# Fitting a nanobody to the helices of a 3-dehydroquinate dehydratase

The surface covered by this nanobody was built mostly of helices, with leucine, isoleucine and phenylalanine side chains lying among polar and charged neighbors. It belonged to a 3-dehydroquinate dehydratase family protein from Lactobacillus iners. All the structures and binding effects we will discuss came from a prediction model, and none was measured at the bench.

The target sequence: MQNYEEIIFNNLEKRKVIINQKTTEPEIIAQALKCNNLSQMMEWRIDYYEHATEIDRLLALNQQIHQQAPQLQILTTFRSQKLGGKTELCSEDAYLNLVELLINFNFGTAIDIELDHTPDRVNDLIKKAKNKHLLIREYHN

The starting nanobody: QVQLQESGGGLVQAGGSLRLSCAASGSLPPGFVMGWYRQAPGKQREFVAISSSTFIDYAGSVKGRFTISRDNAKNTVYLQMNSLEPEDTAVYYCNVLDLDGQYWGQGTQVTVSA

In silico complex, binder last:
Amino acid sequence: MQNYEEIIFNNLEKRKVIINQKTTEPEIIAQALKCNNLSQMMEWRIDYYEHATEIDRLLALNQQIHQQAPQLQILTTFRSQKLGGKTELCSEDAYLNLVELLINFNFGTAIDIELDHTPDRVNDLIKKAKNKHLLIREYHN
Amino acid sequence: QVQLQESGGGLVQAGGSLRLSCAASGSLPPGFVMGWYRQAPGKQREFVAISSSTFIDYAGSVKGRFTISRDNAKNTVYLQMNSLEPEDTAVYYCNVLDLDGQYWGQGTQVTVSA
């Protein structure tokens, strides 16, 4: 049974997503393949990935997902620990740097951005995402 | 803290080759990625290539012509640039990507003449 969520992108567009909260690379890939077979958008909760802070493994896993599920639309989400996420980062800058990495390396077609961070940095990330034509979920507590 | 030192830039004729090197020193955290970016006059810095122990990727414009490689014992990354074109002219920057930020070298000039 898949966990569906309705998400509002760009403050306008409603989409249903299947939530991927798996922890290991094989489980994450298996869920991505299921979403791809269902032609459903997936939210990838990267904060559940056991190696989320190992940049080389994160980039490699993203490449594997796109190779095996090339048509899958992905909302990439790293939920910070202060907002209930499952991976502790060493700083607010680490969160912002990780989101920038997700945008720069085309992890998905949509990006989650938490608004409760340094406003100038959040605005820069939103502009970067818009320049890449990503759907944006703005998240706040 | 990480320090980066690039070398190997220069002037080369179109169709020629160059090899860039970048040595990293300091405290290198696990899972870091090294790579190359470039910036032509009046343009934004753009991605060229990245490498780790398990992952390699290239910008589409250089795929098949450039090869990144890494000597983990020396914490050194190399960029072999073949079939160079005038549009490859830029300052090439070495980069270490880490969760706490990015570290950049000083850059090395590559100039490709017709």
């Amino acid at each position: 049974m898949q966990n569906y969520e309705e998400i509002i992108f760009n403050n306008l567009e409603k989409r249903k997503v299947i939530i991927n909260q798996k922890t290991t690379e094989p489980e994450i890939i298996a869920q991505a393949l299921k979403c791809n077979n269902l032609s459903q958008m997936m939210e990838w909760r990267i904060d559940y990935y056991e190696h989320a802070t190992e940049i080389d493994r994160l980039l490699a896993l993203n490449q594997q997902i796109h190779q095996q599920a090339p048509q899958l639309q992905i909302l990439t989400t790293f939920r910070s620990q202060k907002l209930g996420g499952k991976t502790e980062l060493c700083s607010e800058d680490a969160y912002l740097n990780l989101v920038e990495l997700l945008i720069n390396f085309n992890f998905g077609t949509a990006i989650d951005i938490e608004l409760d961070h340094t406003p100038d940095r959040v605005n820069d990330l939103i502009k970067k995402a818009k320049n890449k034509h990503l759907l944006i979920r703005e998240y706040h507590n | 803290q990480v320090q980066l030192q690039e070398s190997g830039g220069g002037l080369v004729q179109a169709g020629g080759s160059l090899r860039l090197s970048c040595a990293a020193s300091g405290s290198l955290p696990p899972g870091f990625v090294m790579g190359w970016y470039r910036q032509a006059p009046g343009k934004q810095r753009e991605f060229v290539a990245i490498s780790s122990s398990t992952f390699i990727d290239y910008a589409g414009s250089v795929k098949g012509r450039f090869t990144i490689s890494r000597d983990n014992a020396k914490n050194t990354v190399y960029l072999q640039m073949n079939s160079l074109e005038p549009e490859d002219t830029a300052v090439y920057y070495c980069n270490v990507l880490d969760l706490d930020g990015q570290y950049w070298g000083q850059g090395t000039q590559v100039t490709v003449s017709a």

Numbering ran sequentially along each chain, without an antibody scheme. At the outset, the binder's V33 in CDR1 rested on target I55 and D56. Its framework F47 and CDR2 I50 met target F105, while F55, also in CDR2, covered target L59, A60 and Q63. In CDR3, L97 touched target I55 and L101, and L99 lay against target T53, I55 and L98. Each mutant was compared with the parent, meaning the best design up to that point.

## 1. D98S

Replacing aspartate with serine in CDR3, D98S, was predicted to tighten binding. The aspartate had no steady partner, whereas the serine's backbone formed a hydrogen bond to target N97. The nanobody also shifted: its V33 left target I55 and D56 for L101 and F105, and its Y37 gained a hydrogen bond to target N104. Perhaps a small, uncharged residue let the loop's main chain settle against the helix. This mutant became the parent.

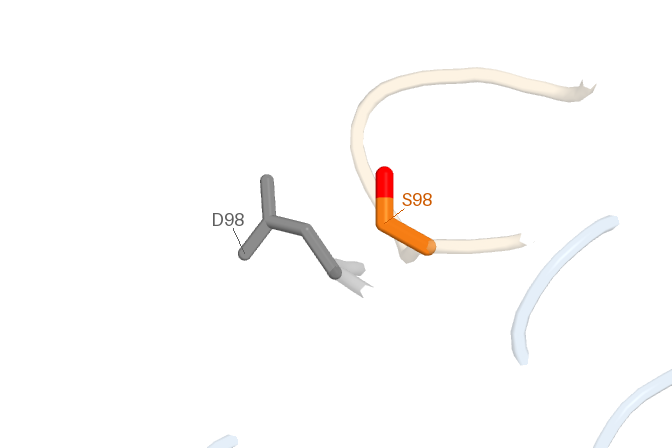
Binder mutation D98S, with the old side chain gray and the new one orange; target residues are blue in the close-ups, though none is near enough to appear here. Only one of the repeated predictions is pictured each time, with dashes for its possible hydrogen bonds; a bond that most other predictions lack is treated as absent in the text.

## 2. S53Y

S53Y in CDR2 left predicted binding about the same. The serine's hydrogen bond to target D56 disappeared, and the tyrosine found no lasting contact. In the shifted pose, binder V33 and Y37 lost their newly acquired contacts, while V33 returned to target D56 and binder L97 reached target F105. Gains may have offset losses, and the parent was kept.

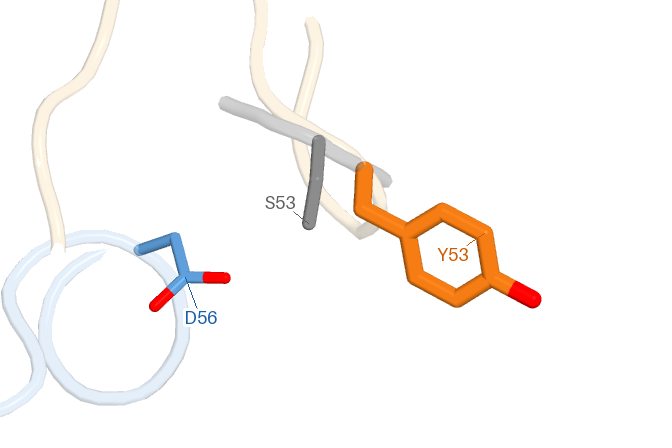
S53Y beside target D56, with the old binder laid onto the new pose.

## 3. S98Y

The CDR3 mutation S98Y was computed to be unfavorable. Tyrosine only grazed target I55, and the backbone hydrogen bond to target N97 was gone. The binder moved, bringing its L99 onto target A94 but taking its V33 off target L101 and F105. The ring was probably too bulky for the loop arrangement that serine allowed.

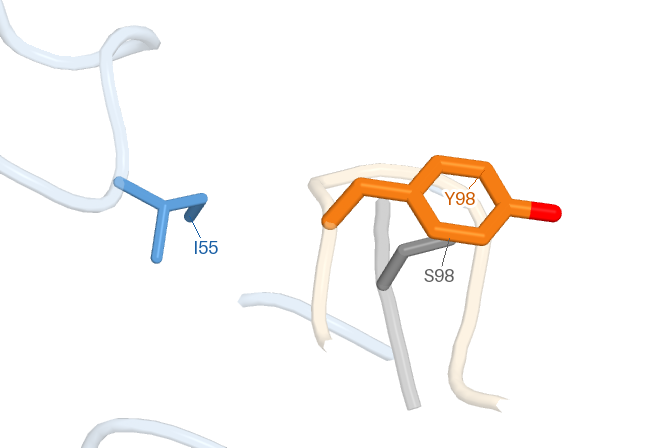
S98Y with target I55.

## 4. G31Y and F55S

A mutant combining G31Y in CDR1 with F55S in CDR2 was less likely to bind, by the model. Glycine had scarcely reached target I55 and D56, and tyrosine now leaned on target E54. Serine retained the phenylalanine's contact with target A60 and hydrogen-bonded to Q63, but no longer covered L59. The pose changed too, carrying binder V33 to target I55, D56 and L59. Neither mutation was tried alone, so we could not divide the blame.

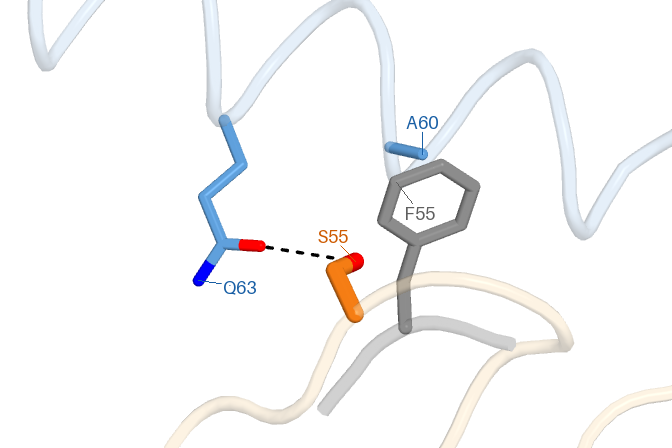
F55S with target A60 and Q63, the old binder superimposed on the new pose.

## 5. S98M and G101A

With S98M and G101A together in CDR3, the nanobody was predicted to bind more weakly. Methionine brushed target I55 and lacked the backbone bond to target N97, while alanine, like the glycine before it, hardly met N97. The binder shifted, and a new hydrogen bond from its I56 backbone to target Q63 apparently did not compensate. The resemblance to S98Y suggested trouble at position 98, although the alanine could have contributed.

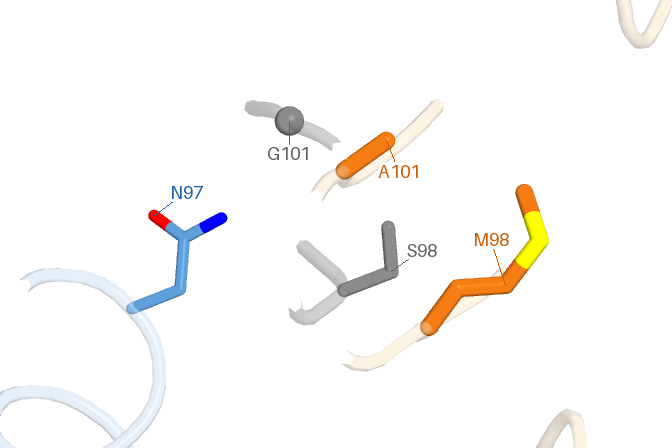
S98M and G101A near target N97.

## 6. F55W

Enlarging the CDR2 ring through F55W weakened predicted binding. Tryptophan still lay on target L59 and Q63, but lost A60. As the pose moved, binder G31 made a backbone-to-backbone hydrogen bond with target D56, and binder V33 traded target L101 and F105 for D56 and L59. The larger ring may have fitted this helix poorly in the parent's orientation.

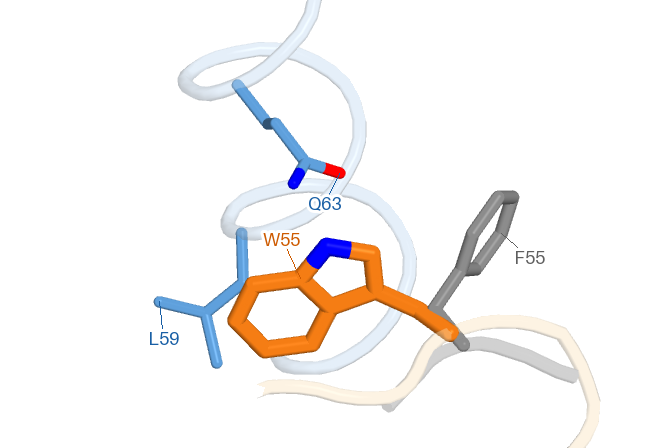
F55W against target L59 and Q63, with the old binder overlaid on the new pose.

## 7. F55Q

F55Q, at the same position, made the nanobody more likely to bind, by the model. Where phenylalanine had covered target L59, A60 and Q63, glutamine packed against L59 and F105 and hydrogen-bonded to the L59 backbone. The pose held, and binder S52 also came against target F105. Glutamine plausibly offered a useful combination: more reach than serine, less bulk than the rings, and an amide to engage the main chain. The parent now carried D98S and F55Q.

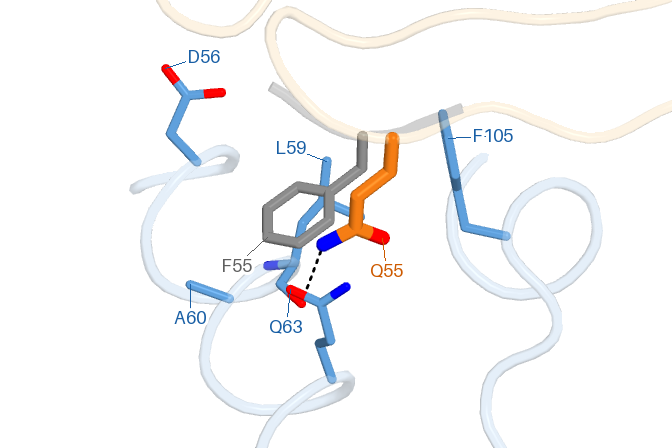
F55Q among target D56, L59, A60, Q63 and F105.

## 8. L97W

Back in CDR3, L97W was computed to be roughly neutral. Leucine had rested on target N97, E100 and L101. Tryptophan touched target I55, N97 and L101 and added a hydrogen bond to the N97 backbone. Other contacts came and went, with binder L99 gaining target A94 but losing I55. The site seemed to tolerate a larger hydrophobic residue without rewarding it, and leucine stayed.

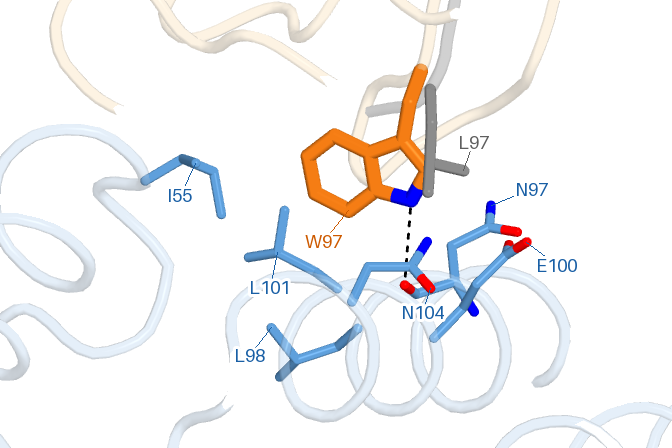
L97W with target I55, N97, L98, E100, L101 and N104.

## 9. L99I

The CDR3 mutant L99I was predicted to bind about as tightly as the parent. Isoleucine preserved the packing against target T53, I55 and L98 and the backbone hydrogen bond to target N97, and it also reached A94. The two isomers appeared to fill this largely hydrophobic patch equally well. The mutation was not carried forward.

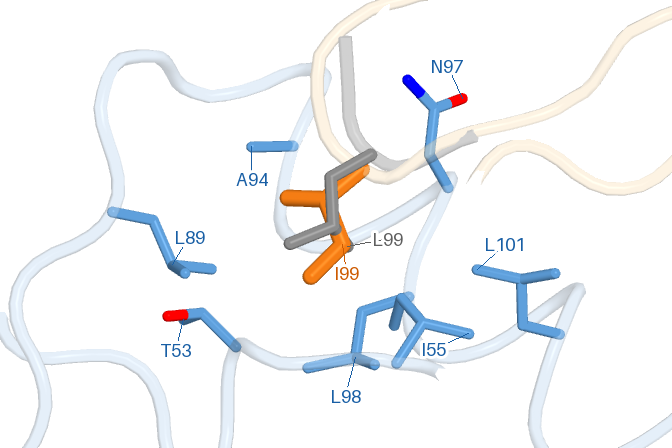
L99I surrounded by target T53, I55, L89, A94, N97, L98 and L101.

## 10. L97D

L97D made the nanobody far less likely to bind, by the model. No reliable pose emerged, so there were no new contacts to interpret. From the leucine's surroundings, we could infer two likely costs: lost hydrophobic cover for target L101, and a negative charge placed near target E100.

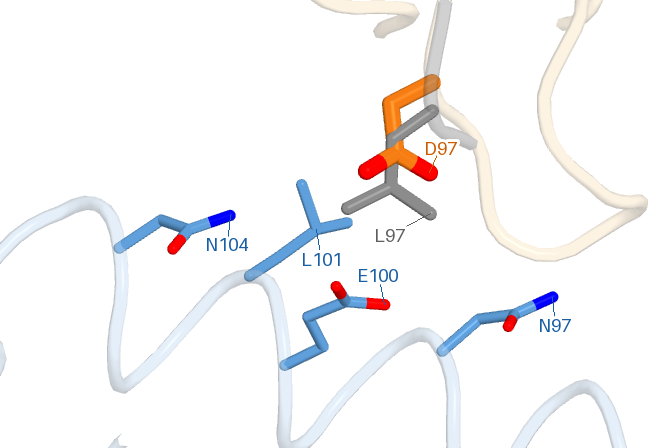
L97D with target N97, E100, L101 and N104.

## 11. L97R

The opposite charge, L97R, was computed to be strongly unfavorable. Arginine did form a salt bridge with target E100, and it kept contact with L101. However, the leucine's packing on target N97 vanished, along with the hydrogen bonds from binder S98 to target N97 and from binder Q102 to target E100. One attractive charge pair apparently could not repay the disturbance to the surrounding loop.

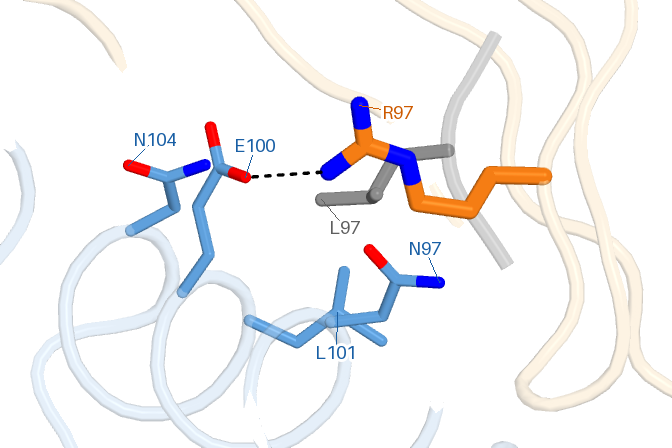
L97R alongside target N97, E100, L101 and N104.

## 12. S52V

The CDR2 mutant S52V was predicted to bind much more weakly. Serine had sat against target F105, whereas valine lay on target L59 and A60 in an altered pose. Binder V33 left target L101 and F105, and binder Q44 lost a hydrogen bond to target K127. The branched side chain may not have fitted beside F105, however suitable a hydrophobic residue might seem next to a ring.

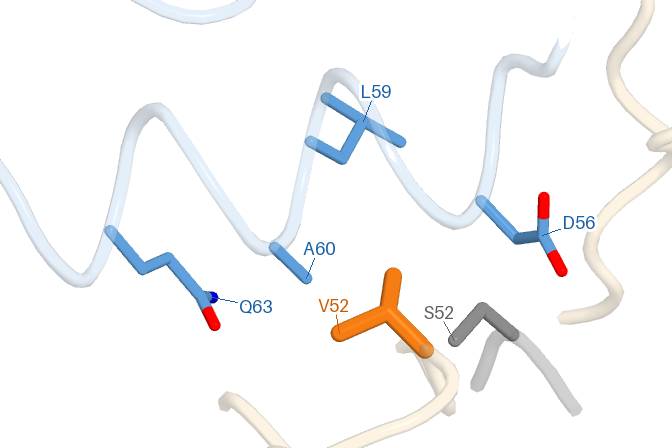
S52V with target D56, L59, A60 and Q63, the old binder laid onto the new pose.

## 13. L97G and L99I

Pairing L97G with L99I in CDR3 was computed to be unfavorable. Glycine kept none of the leucine's steady contacts with target N97, E100 and L101, and binder S98 lost its backbone bond. Isoleucine made the same contacts as it had alone, while binder F47 picked up target N104 and K132. Because L99I by itself had been neutral, the missing side chain at position 97 was the likelier cause.

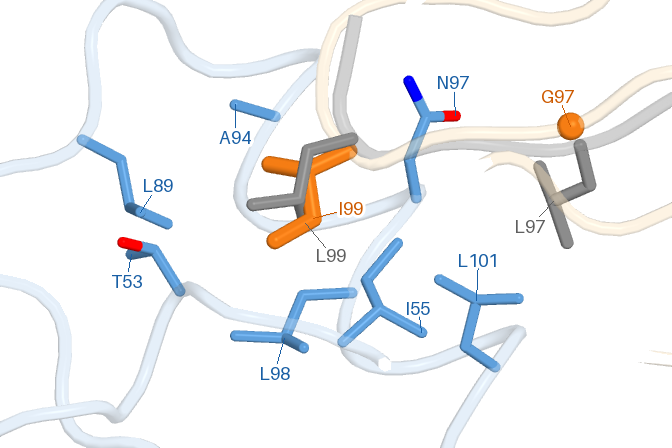
L99I and L97G with target T53, I55, L89, A94, N97, L98 and L101.

## 14. L99S

Predicted binding fell sharply with L99S. The model could not place this mutant with confidence. Leucine had covered target T53, I55 and L98, and a short, polar serine presumably could not fill the space that either leucine or isoleucine occupied.

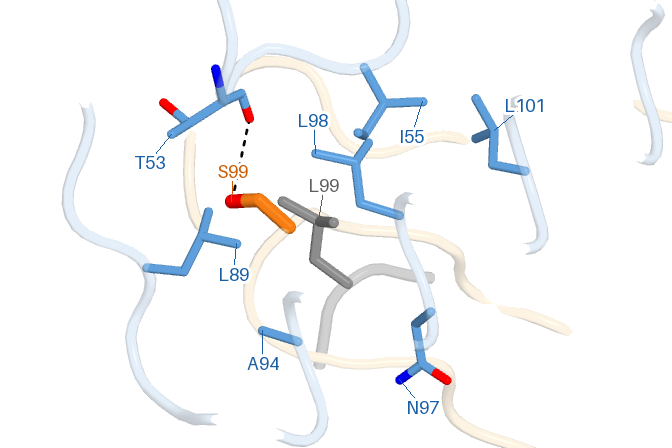
L99S with target T53, I55, L89, A94, N97, L98 and L101.

## 15. P29S and V33A

Two CDR1 mutations, P29S and V33A, gave a mutant predicted to bind more tightly. Position 29 had no steady target contact before or after. Alanine kept the valine's contact with target F105 but gave up L101, and binder Y37 gained a hydrogen bond to target K128. These contacts did not clearly explain the gain; reduced bulk or a freer loop might have helped, but neither mutation was isolated. Both entered the parent.

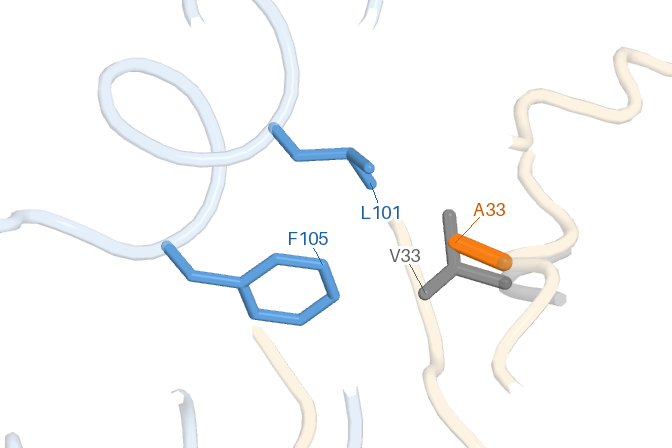
V33A beside target L101 and F105.

## 16. S98N

S98N in CDR3 left the nanobody less likely to bind, by the model. Asparagine made only glancing contact with target N97 and L101, and the backbone hydrogen bond was lost. Aspartate, tyrosine and methionine had also lacked that bond, which suggested that serine's small size mattered more than polarity alone. Serine was retained.

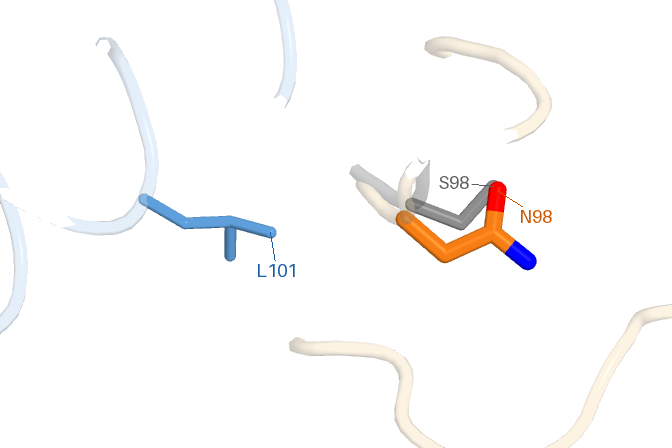
S98N near target L101.

## What the target asked of a binder

The best design carried P29S, V33A, F55Q and D98S. By the model, it was far more likely to bind than the starting nanobody, and its interface was predicted with confidence.

Its sequence: QVQLQESGGGLVQAGGSLRLSCAASGSLSPGFAMGWYRQAPGKQREFVAISSSTQIDYAGSVKGRFTISRDNAKNTVYLQMNSLEPEDTAVYYCNVLSLDGQYWGQGTQVTVSA

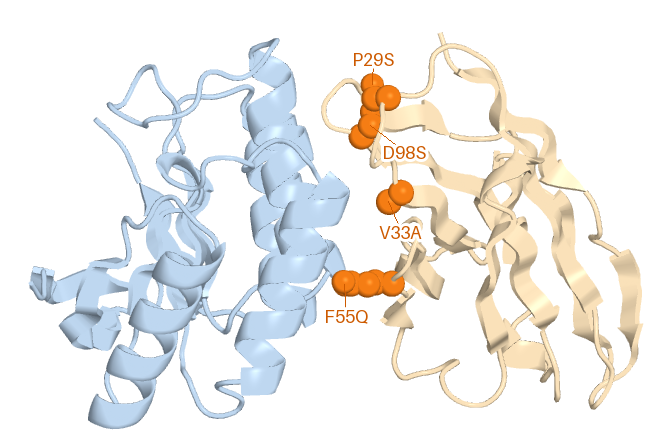
The whole final complex, with the target pale blue, the binder pale orange and the side chains that differ from the start as orange spheres.

In CDR3, the predictions favored two substantial hydrophobic residues flanking a small one. Leucine or tryptophan at binder position 97 covered target N97 and L101, and leucine or isoleucine at 99 covered target T53, I55 and L98. Between them, serine allowed a backbone hydrogen bond to target N97.

A second cluster gathered around target F105, which met binder A33, I50, S52 and Q55. Here the predictions favored serine at 52, glutamine at 55 and, in company with S29, alanine at 33. Polar contacts completed the interface: binder Y37, S53 and Q102 hydrogen-bonded to target K128, D56 and E100, respectively, although S53 was replaceable. Binder D57, never varied, engaged target N106 and K132.

The predictions argued most strongly against a charge at binder position 97, serine at 99 and valine at 52. They also disfavored removing the side chain at 97, enlarging the ring at 55, and every larger residue tried in place of serine at 98.